# Nanobody variants against Spiroplasma holo-[acyl-carrier-protein] synthase

The target was holo-[acyl-carrier-protein] synthase from Spiroplasma.

Target sequence: MKNVGIDIIEINRMQLKPEFIKRYLSQEEWKEFQTLATEFSKKQFLASKWALKEAIYKALPSEHLVFDQINITENEYGQPTVKIKDYQISLSLSHNQTNVVAIAICH

Starting nanobody (VHH) sequence: EVQLVESGGGVVQPGGSLRLSCAASGLTESDYHMSWVRQAPGKGPEWVSRISRSGGTTYYADSVKGRFTISRDNSKNTLYLQMNSLRPEDTALYYCARSSLGFDYFLSSSQGTLVTVSS

Computed backbone of the complex, before any changes:
Amino acid sequence: MKNVGIDIIEINRMQLKPEFIKRYLSQEEWKEFQTLATEFSKKQFLASKWALKEAIYKALPSEHLVFDQINITENEYGQPTVKIKDYQISLSLSHNQTNVVAIAICH
Amino acid sequence: EVQLVESGGGVVQPGGSLRLSCAASGLTESDYHMSWVRQAPGKGPEWVSRISRSGGTTYYADSVKGRFTISRDNSKNTLYLQMNSLRPEDTALYYCARSSLGFDYFLSSSQGTLVTVSS
């Protein structure tokens, strides 16, 4: 059975407390996060990772996912990718200045 | 300390050319997709171009397609924008940015480089 997860995140409502962020970002993502200059860029980054991980979580309801163990990468075309076990997961993300929407499809 | 420093701007006549550079320190540019973004006086930011980490895939805004070429030299940790056939509407402050998942992330040290196209 195919599973689909979708999530929407309002960028400006992201909380930037370090203890919160470290629980949700992988080590690679945390390293990248620390290079960002502005509060808004930090919120955009966190919102994008959060929306994708929430969508993945909803698409894999039988898994006990831990968000800081999920590392979101990009392929050559800028599309989000993830490796979780042997699952075949397709990801997409879109945004405007206020919201991020993410979808995950487990095949 | 992570820095992106833009250079190569100047004043040129319509039809002229400029080559912009973005040198990075404190980060490895080859780890990231990179973008050029510009801001004309009195207007909001406008995305111009994006290049993949390897340099193998490039994207352009319709307003610059065919005239501008983005490139990167990962051995020099530097991003480039070759601008040809410049028009007065290309007048703007040009910034480089790290691009991820459709967002352009600017660094606090970035001041941009000014391009003025006027007769």
């Amino acid at each position: 059975m195919k599973n689909v997860g979708i999530d929407i995140i309002e960028i400006n409502r992201m909380q930037l407390k370090p203890e919160f962020i470290k629980r949700y970002l992988s080590q690679e993502e945390w390293k990248e996060f620390q290079t960002l200059a502005t509060e808004f860029s930090k919120k955009q980054f966190l919102a994008s990772k959060w929306a994708l991980k929430e969508a993945i979580y909803k698409a894999l309801p039988s898994e006990h996912l831990v968000f800081d163990q999920i590392n979101i990468t990009e392929n050559e075309y800028g599309q989000p990718t993830v490796k979780i076990k042997d699952y075949q997961i397709s990801l997409s993300l879109s945004h405007n200045q206020t919201n991020v929407v993410a979808i995950a499809i487990c095949h | 300390e992570v820095q992106l420093v833009e250079s190569g701007g100047g004043v040129v006549q319509p039809g002229g050319s400029l080559r912009l550079s973005c040198a990075a320190s404190g980060l490895t540019e080859s780890d990231y997709h990179m973008s050029w973004v510009r801001q004309a006086p009195g207007k909001g930011p406008e995305w111009v171009s994006r290049i993949s980490r390897s340099g193998g895939t490039t994207y352009y805004a319709d307003s610059v397609k065919g005239r501008f070429t983005i490139s990167r030299d990962n051995s020099k940790n530097t991003l480039y924008l070759q601008m040809n056939s410049l028009r007065p509407e290309d007048t703007a402050l040009y910034y480089c940015a790290r691009s991820s998942l459709g967002f352009d992330y600017f660094l606090s040290s970035s001041q941009g480089t000014l391009v003025t196209v006027s007769s």

All structures and effects on binding came from computational prediction, not measurement.

## The three binding loops

Mutant p.Tyr32Arg/p.Ser100Gly (each chain numbered sequentially) was annotated as lowering predicted affinity. It put a positive charge in the binder's first loop, CDR1, and a flexible glycine in its third, CDR3. Neither it nor the starting design, which stayed the incumbent, could be placed reliably on the target, so contacts offered no explanation.

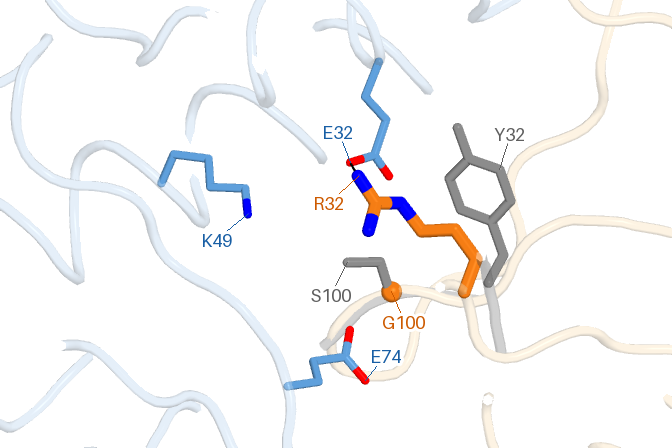
The p.Tyr32Arg/p.Ser100Gly sites, with old side chains in gray, new ones in orange, and target Glu32, Lys49 and Glu74 in blue. Throughout, dashed lines are the polar contacts of just the one model drawn; some don't hold up in repeat predictions, and the text doesn't count them.

The thing to know about p.Ser52Met/p.Phe103Asn was that it weakened the modelled interaction. A small hydroxyl side chain in CDR2 became long and hydrophobic, while CDR3 traded an aromatic ring for an amide. The binding geometry remained uncertain, and both edits were dropped.

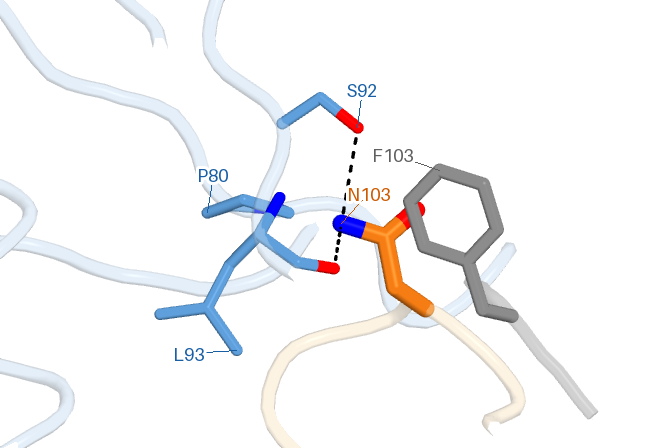
The p.Phe103Asn edit with target Pro80, Ser92 and Leu93, the old binder superposed on the new pose.

When p.Phe103Asn was introduced alone, the predicted verdict for binding was impairment. There were still no trustworthy contacts to inspect, but the result suggested that the hydrophobic ring was useful, and the incumbent kept it.

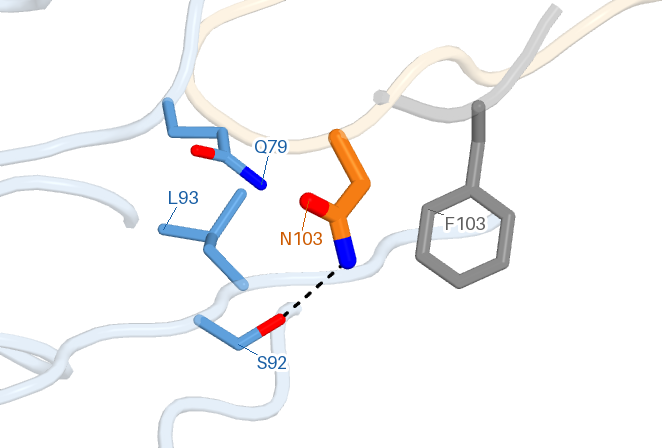
The p.Phe103Asn edit with target Gln79, Ser92 and Leu93, the old binder superposed on the new pose.

Mutant p.Ser52Lys was flagged as probably looser than the incumbent in the prediction and was discarded. Without a dependable model of either complex, it was unclear whether lysine's length or its charge was responsible.

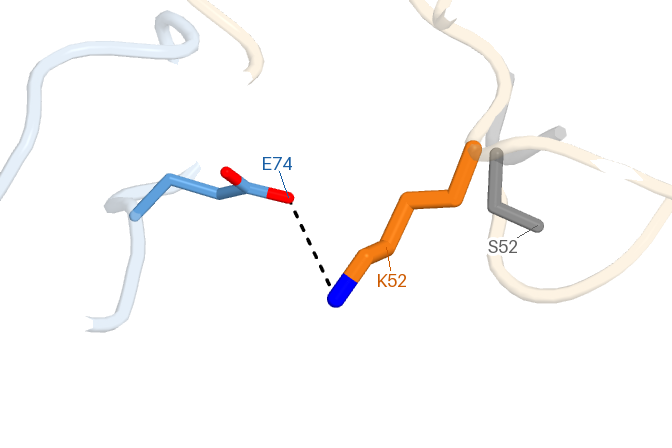
The p.Ser52Lys edit with target Glu74, the old binder superposed on the new pose.

## The target's Glu74–Tyr77 and Glu32–Ala37 stretches

Mutant p.Arg53Lys/p.Thr57Phe was annotated as enhancing predicted affinity and became the incumbent. The binder now adopted a well-defined position. In CDR2, its Lys53 hydrogen-bonded to the backbone of target Glu74, and its Phe57 rested against target loop residues Glu76 and Tyr77. Lysine kept a positive charge beside this acidic stretch and phenylalanine offered packing surface, but this comparison could not divide the credit.

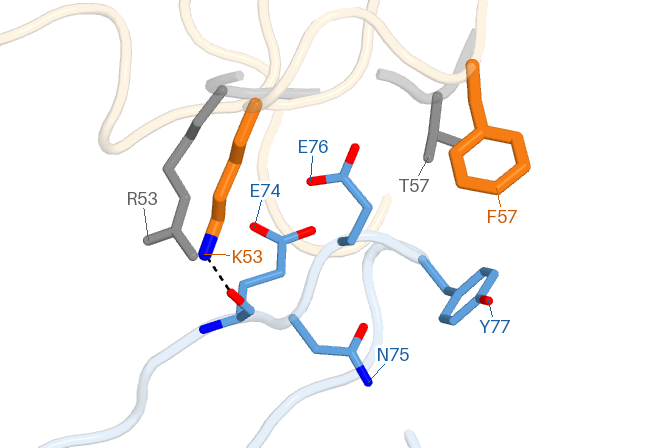
The p.Arg53Lys/p.Thr57Phe edits with target Glu74, Asn75, Glu76 and Tyr77.

The point about p.Tyr32Gly was that it left the predicted interaction about the same. Binder Tyr32 had only grazed target Glu32, and glycine made no lasting contact. The ring apparently contributed little at this stage, although a hydrogen bond from binder Arg98 to target Thr35 also disappeared. Tyrosine was retained.

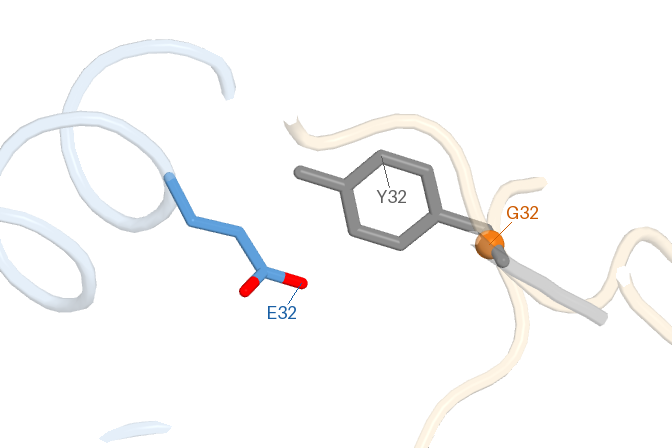
The p.Tyr32Gly edit with target Glu32.

With p.Leu101Ile/p.Tyr105Phe, the computed verdict for binding was severe impairment. Binder Leu101 had lain against target Glu74, Pro80 and Leu93, its backbone hydrogen-bonding to that glutamate, while binder Tyr105 had covered target Leu36, Ser41 and Phe45. Moving a branch point and removing a hydroxyl looked conservative, yet together they left no reliable binding arrangement. Neither could be blamed separately, and neither was kept.

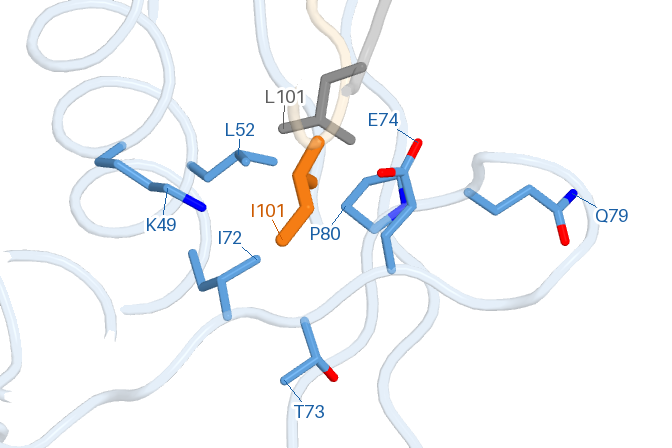
The p.Leu101Ile edit with target residues including Lys49, Leu52, Ile72, Glu74 and Pro80.

Mutant p.Leu107Ser was flagged as probably far tighter than the incumbent in the prediction and replaced it. Binder Leu107, late in CDR3, had leaned on target Thr35, whereas serine only brushed target Ala37. Binder Arg98 gained a hydrogen bond to the backbone of target Thr35 and gave up its packing and salt bridge with target Glu32. Binder Ser108 also lost its packing against target Ala37. A small polar residue may have let the loop settle more comfortably, even with those losses.

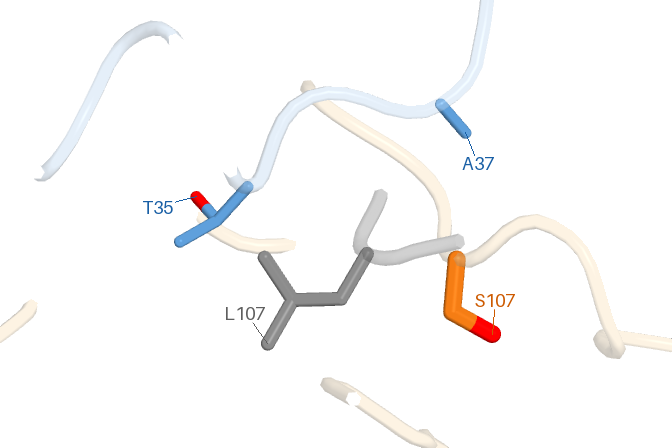
The p.Leu107Ser edit with target Thr35 and Ala37.

Mutant p.His33Leu/p.Ser100Arg was annotated as raising predicted affinity, and both edits were carried forward. Binder His33 had touched target Glu74 and Glu76 and hydrogen-bonded to the Asn75 backbone; leucine instead lay against target Tyr77 and Gly78. At binder position 100, serine's hydrogen bond to target Glu74 gave way to arginine's salt bridges with both Glu32 and Glu74.

Binder Tyr32 also gained a hydrogen bond to target Glu32, and binder Lys53 gained packing and a salt bridge with target Glu74. Charge complementarity plausibly helped, though neither edit was tested alone.

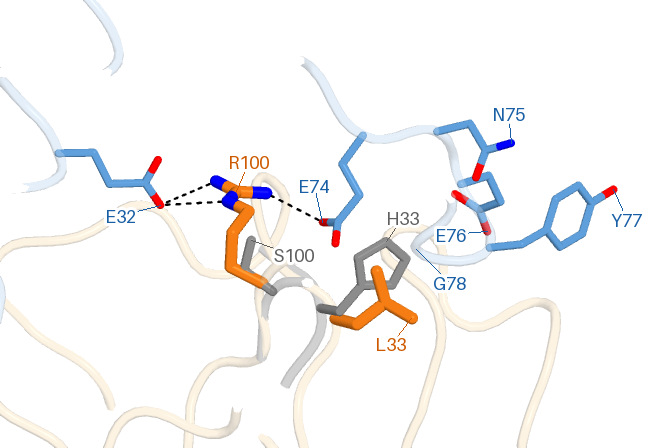
The p.His33Leu/p.Ser100Arg edits with target Glu32 and Glu74 through Gly78.

## The CDR3 tip and the CDR2 flank

The thing to know about p.Phe57Thr/p.Phe103Tyr was that it weakened the predicted interaction, so the incumbent stood. Binder Thr57 still met target Tyr77, and binder Lys53 added a backbone-to-backbone hydrogen bond with target Glu76. Binder Phe103 had nestled among target Gln44, Ser48, His95 and Val100, but tyrosine kept only Gln44 and His95. Binder Tyr105 also lost its hydrogen bond to the backbone of target Phe45. The added hydroxyl may have fitted poorly in a snug site.

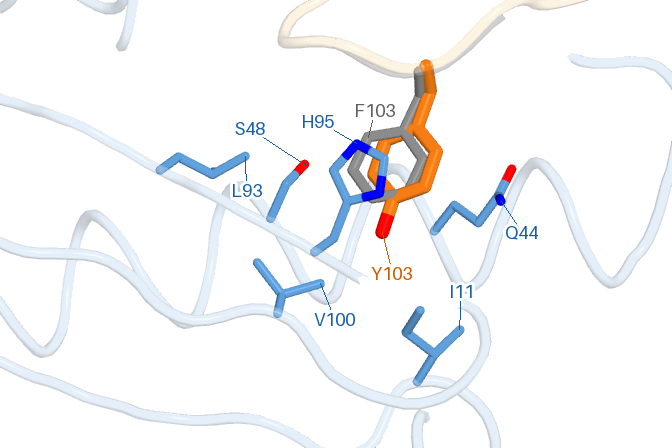
The p.Phe103Tyr edit with target Ile11, Gln44, Ser48, Leu93, His95 and Val100.

When p.Leu101Trp was introduced, the predicted verdict was a large impairment, and leucine stayed. Leucine had contacted target Glu74 and Pro80; tryptophan additionally reached target Ser48, Lys49, Leu52, Ile72 and Leu93. It still hydrogen-bonded to target Glu74, but no longer through its backbone, and binder Tyr105 lost its bond to target Phe45. The bulky ring probably disturbed the loop's seating, so touching more of the target brought no benefit.

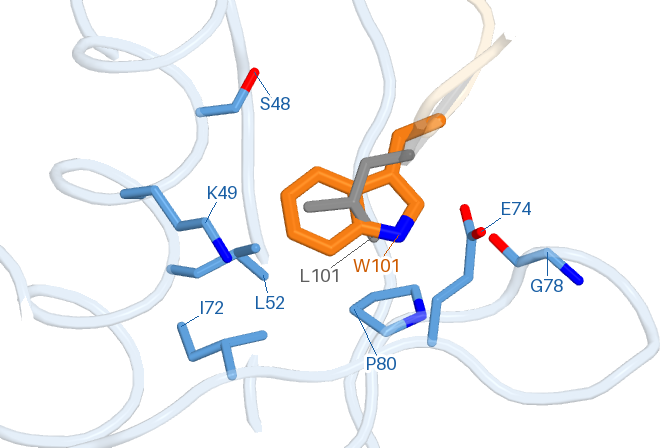
The p.Leu101Trp edit with target residues including Ser48, Lys49, Leu52, Glu74 and Pro80.

Mutant p.Gly102Tyr was flagged as probably far looser in the prediction and was set aside. Binder Gly102 had hydrogen-bonded through its backbone to target His95, whereas tyrosine found no stable partner and the binder shifted. Binder Phe106 picked up target Ser41, but binder Tyr32 lost target Glu32, and binder Lys53 lost its salt bridge to target Glu74. The loop likely needed glycine's small size or backbone freedom.

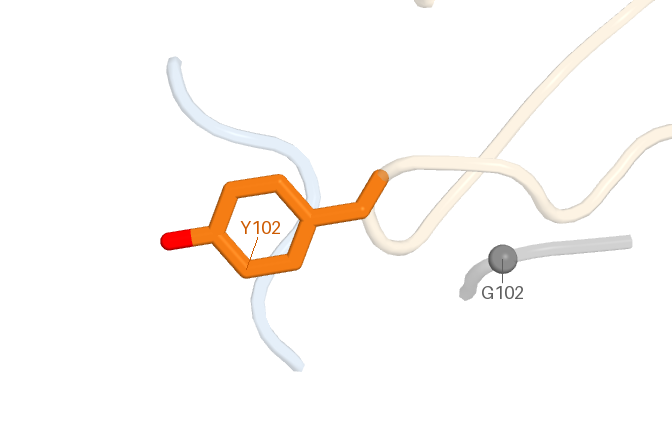
The p.Gly102Tyr edit, with the old binder superposed on the new pose and no target residue near enough to draw.

Mutant p.Phe57Thr was annotated as roughly preserving predicted affinity, and the incumbent kept Phe57. Either side chain rested on target Tyr77, and with threonine, binder Lys53 again gained the backbone bond to target Glu76. This pointed to p.Phe103Tyr as the costly edit in the earlier pair. It also hinted that p.Arg53Lys had driven the first gain, although the surrounding sequence had since changed.

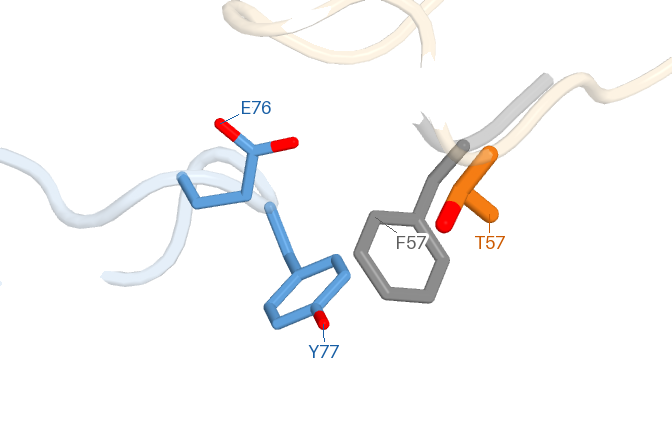
The p.Phe57Thr edit with target Glu76 and Tyr77.

The point about p.Tyr32Asn/p.Phe103Leu was that it greatly weakened the modelled interaction, and it was dropped. Binder position 32 exchanged its packing and hydrogen bond with target Glu32 for a bond to the backbone of target Asn75. Binder Leu103 held target Gln44 and His95 but lacked phenylalanine's contacts with Ser48 and Val100. Binder Leu33 also left target Tyr77 and Gly78, and binder Lys53 lost its bond to the target's Glu74 backbone. Removing either ring, or both, may have unsettled neighbouring contacts.

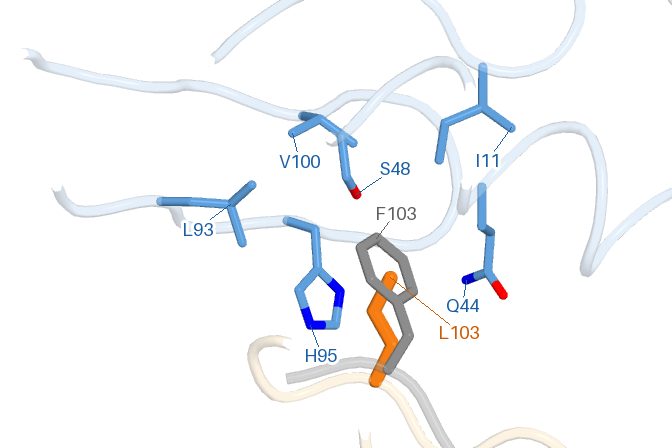
The p.Phe103Leu edit with target Ile11, Gln44, Ser48, Leu93, His95 and Val100.

## Polar positions in CDR2 and CDR1

With p.Ser52Tyr, the computed verdict for binding was severe impairment, so serine remained. Binder Ser52 had sat against target Glu76 and hydrogen-bonded to it; the mutant could not be placed reliably. Limited room was a likely reason, consistent with the earlier lysine and methionine-containing mutants.

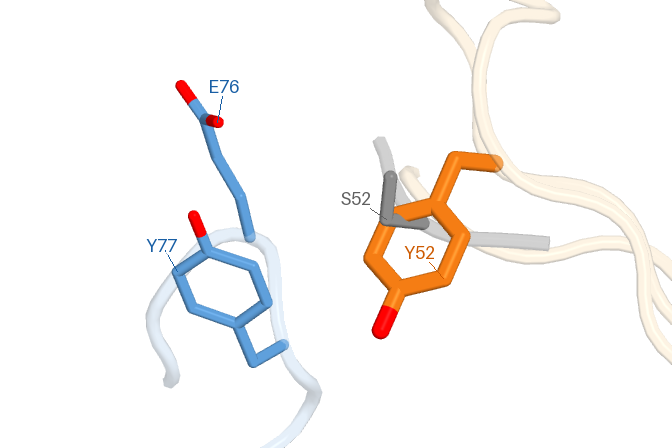
The p.Ser52Tyr edit with target Glu76 and Tyr77.

Mutant p.Glu29Phe was flagged as probably tighter in the prediction and became the incumbent. Neither side chain at this CDR1 position touched the target consistently, although binder Arg100 gained packing against target Glu74. Direct contacts did not explain the gain; removing a negative charge may have helped against an acidic site.

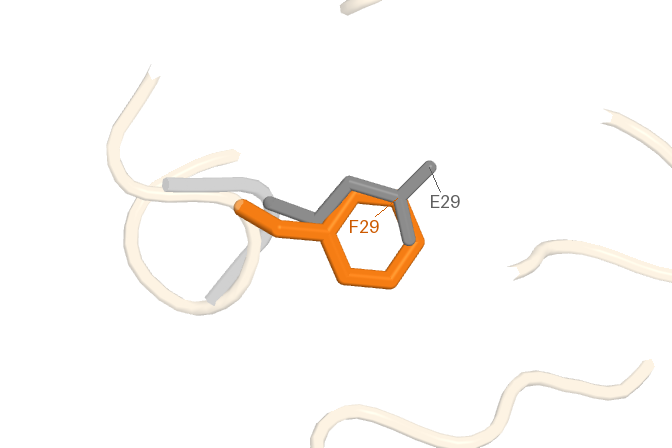
The p.Glu29Phe edit, with no target residue near enough to draw.

## The whole interface

The best design carried p.Glu29Phe/p.His33Leu/p.Arg53Lys/p.Thr57Phe/p.Ser100Arg/p.Leu107Ser. It was predicted to bind far better than the start, with a confidently modelled interface.

Final sequence: EVQLVESGGGVVQPGGSLRLSCAASGLTFSDYLMSWVRQAPGKGPEWVSRISKSGGFTYYADSVKGRFTISRDNSKNTLYLQMNSLRPEDTALYYCARSRLGFDYFSSSSQGTLVTVSS

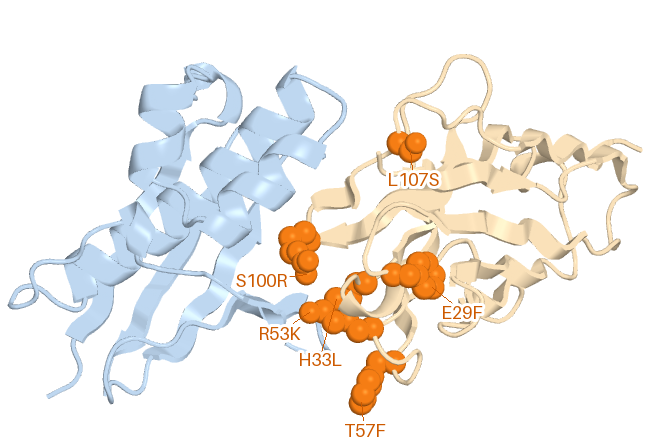
The final complex, with the target pale blue, the binder pale orange, and side chains that differ from the start as orange spheres.

The predictions favored a binder built around a closely fitted CDR3: Leu101 against target Lys49, Glu74 and Pro80; Gly102 bonded to target His95; Phe103 reaching target Ser48 and Val100; and Tyr105 on target Leu36, Ser41 and Phe45. Around it, they favored positive charges at binder positions 53 and 100 and hydrogen-bonding groups from binder Tyr32, Ser52 and Ser54, together meeting target Glu32, Glu74 and Glu76.

The preferred binder also had Leu33 on target Tyr77, Arg98 bonded to target Thr35, a small serine at 107 and phenylalanine at 29, while position 57 accepted threonine or phenylalanine. The predictions argued against added bulk at binder positions 52, 101 and 102, against replacing binder Phe103, and against gaining side-chain contacts at the expense of CDR3's backbone hydrogen bonds.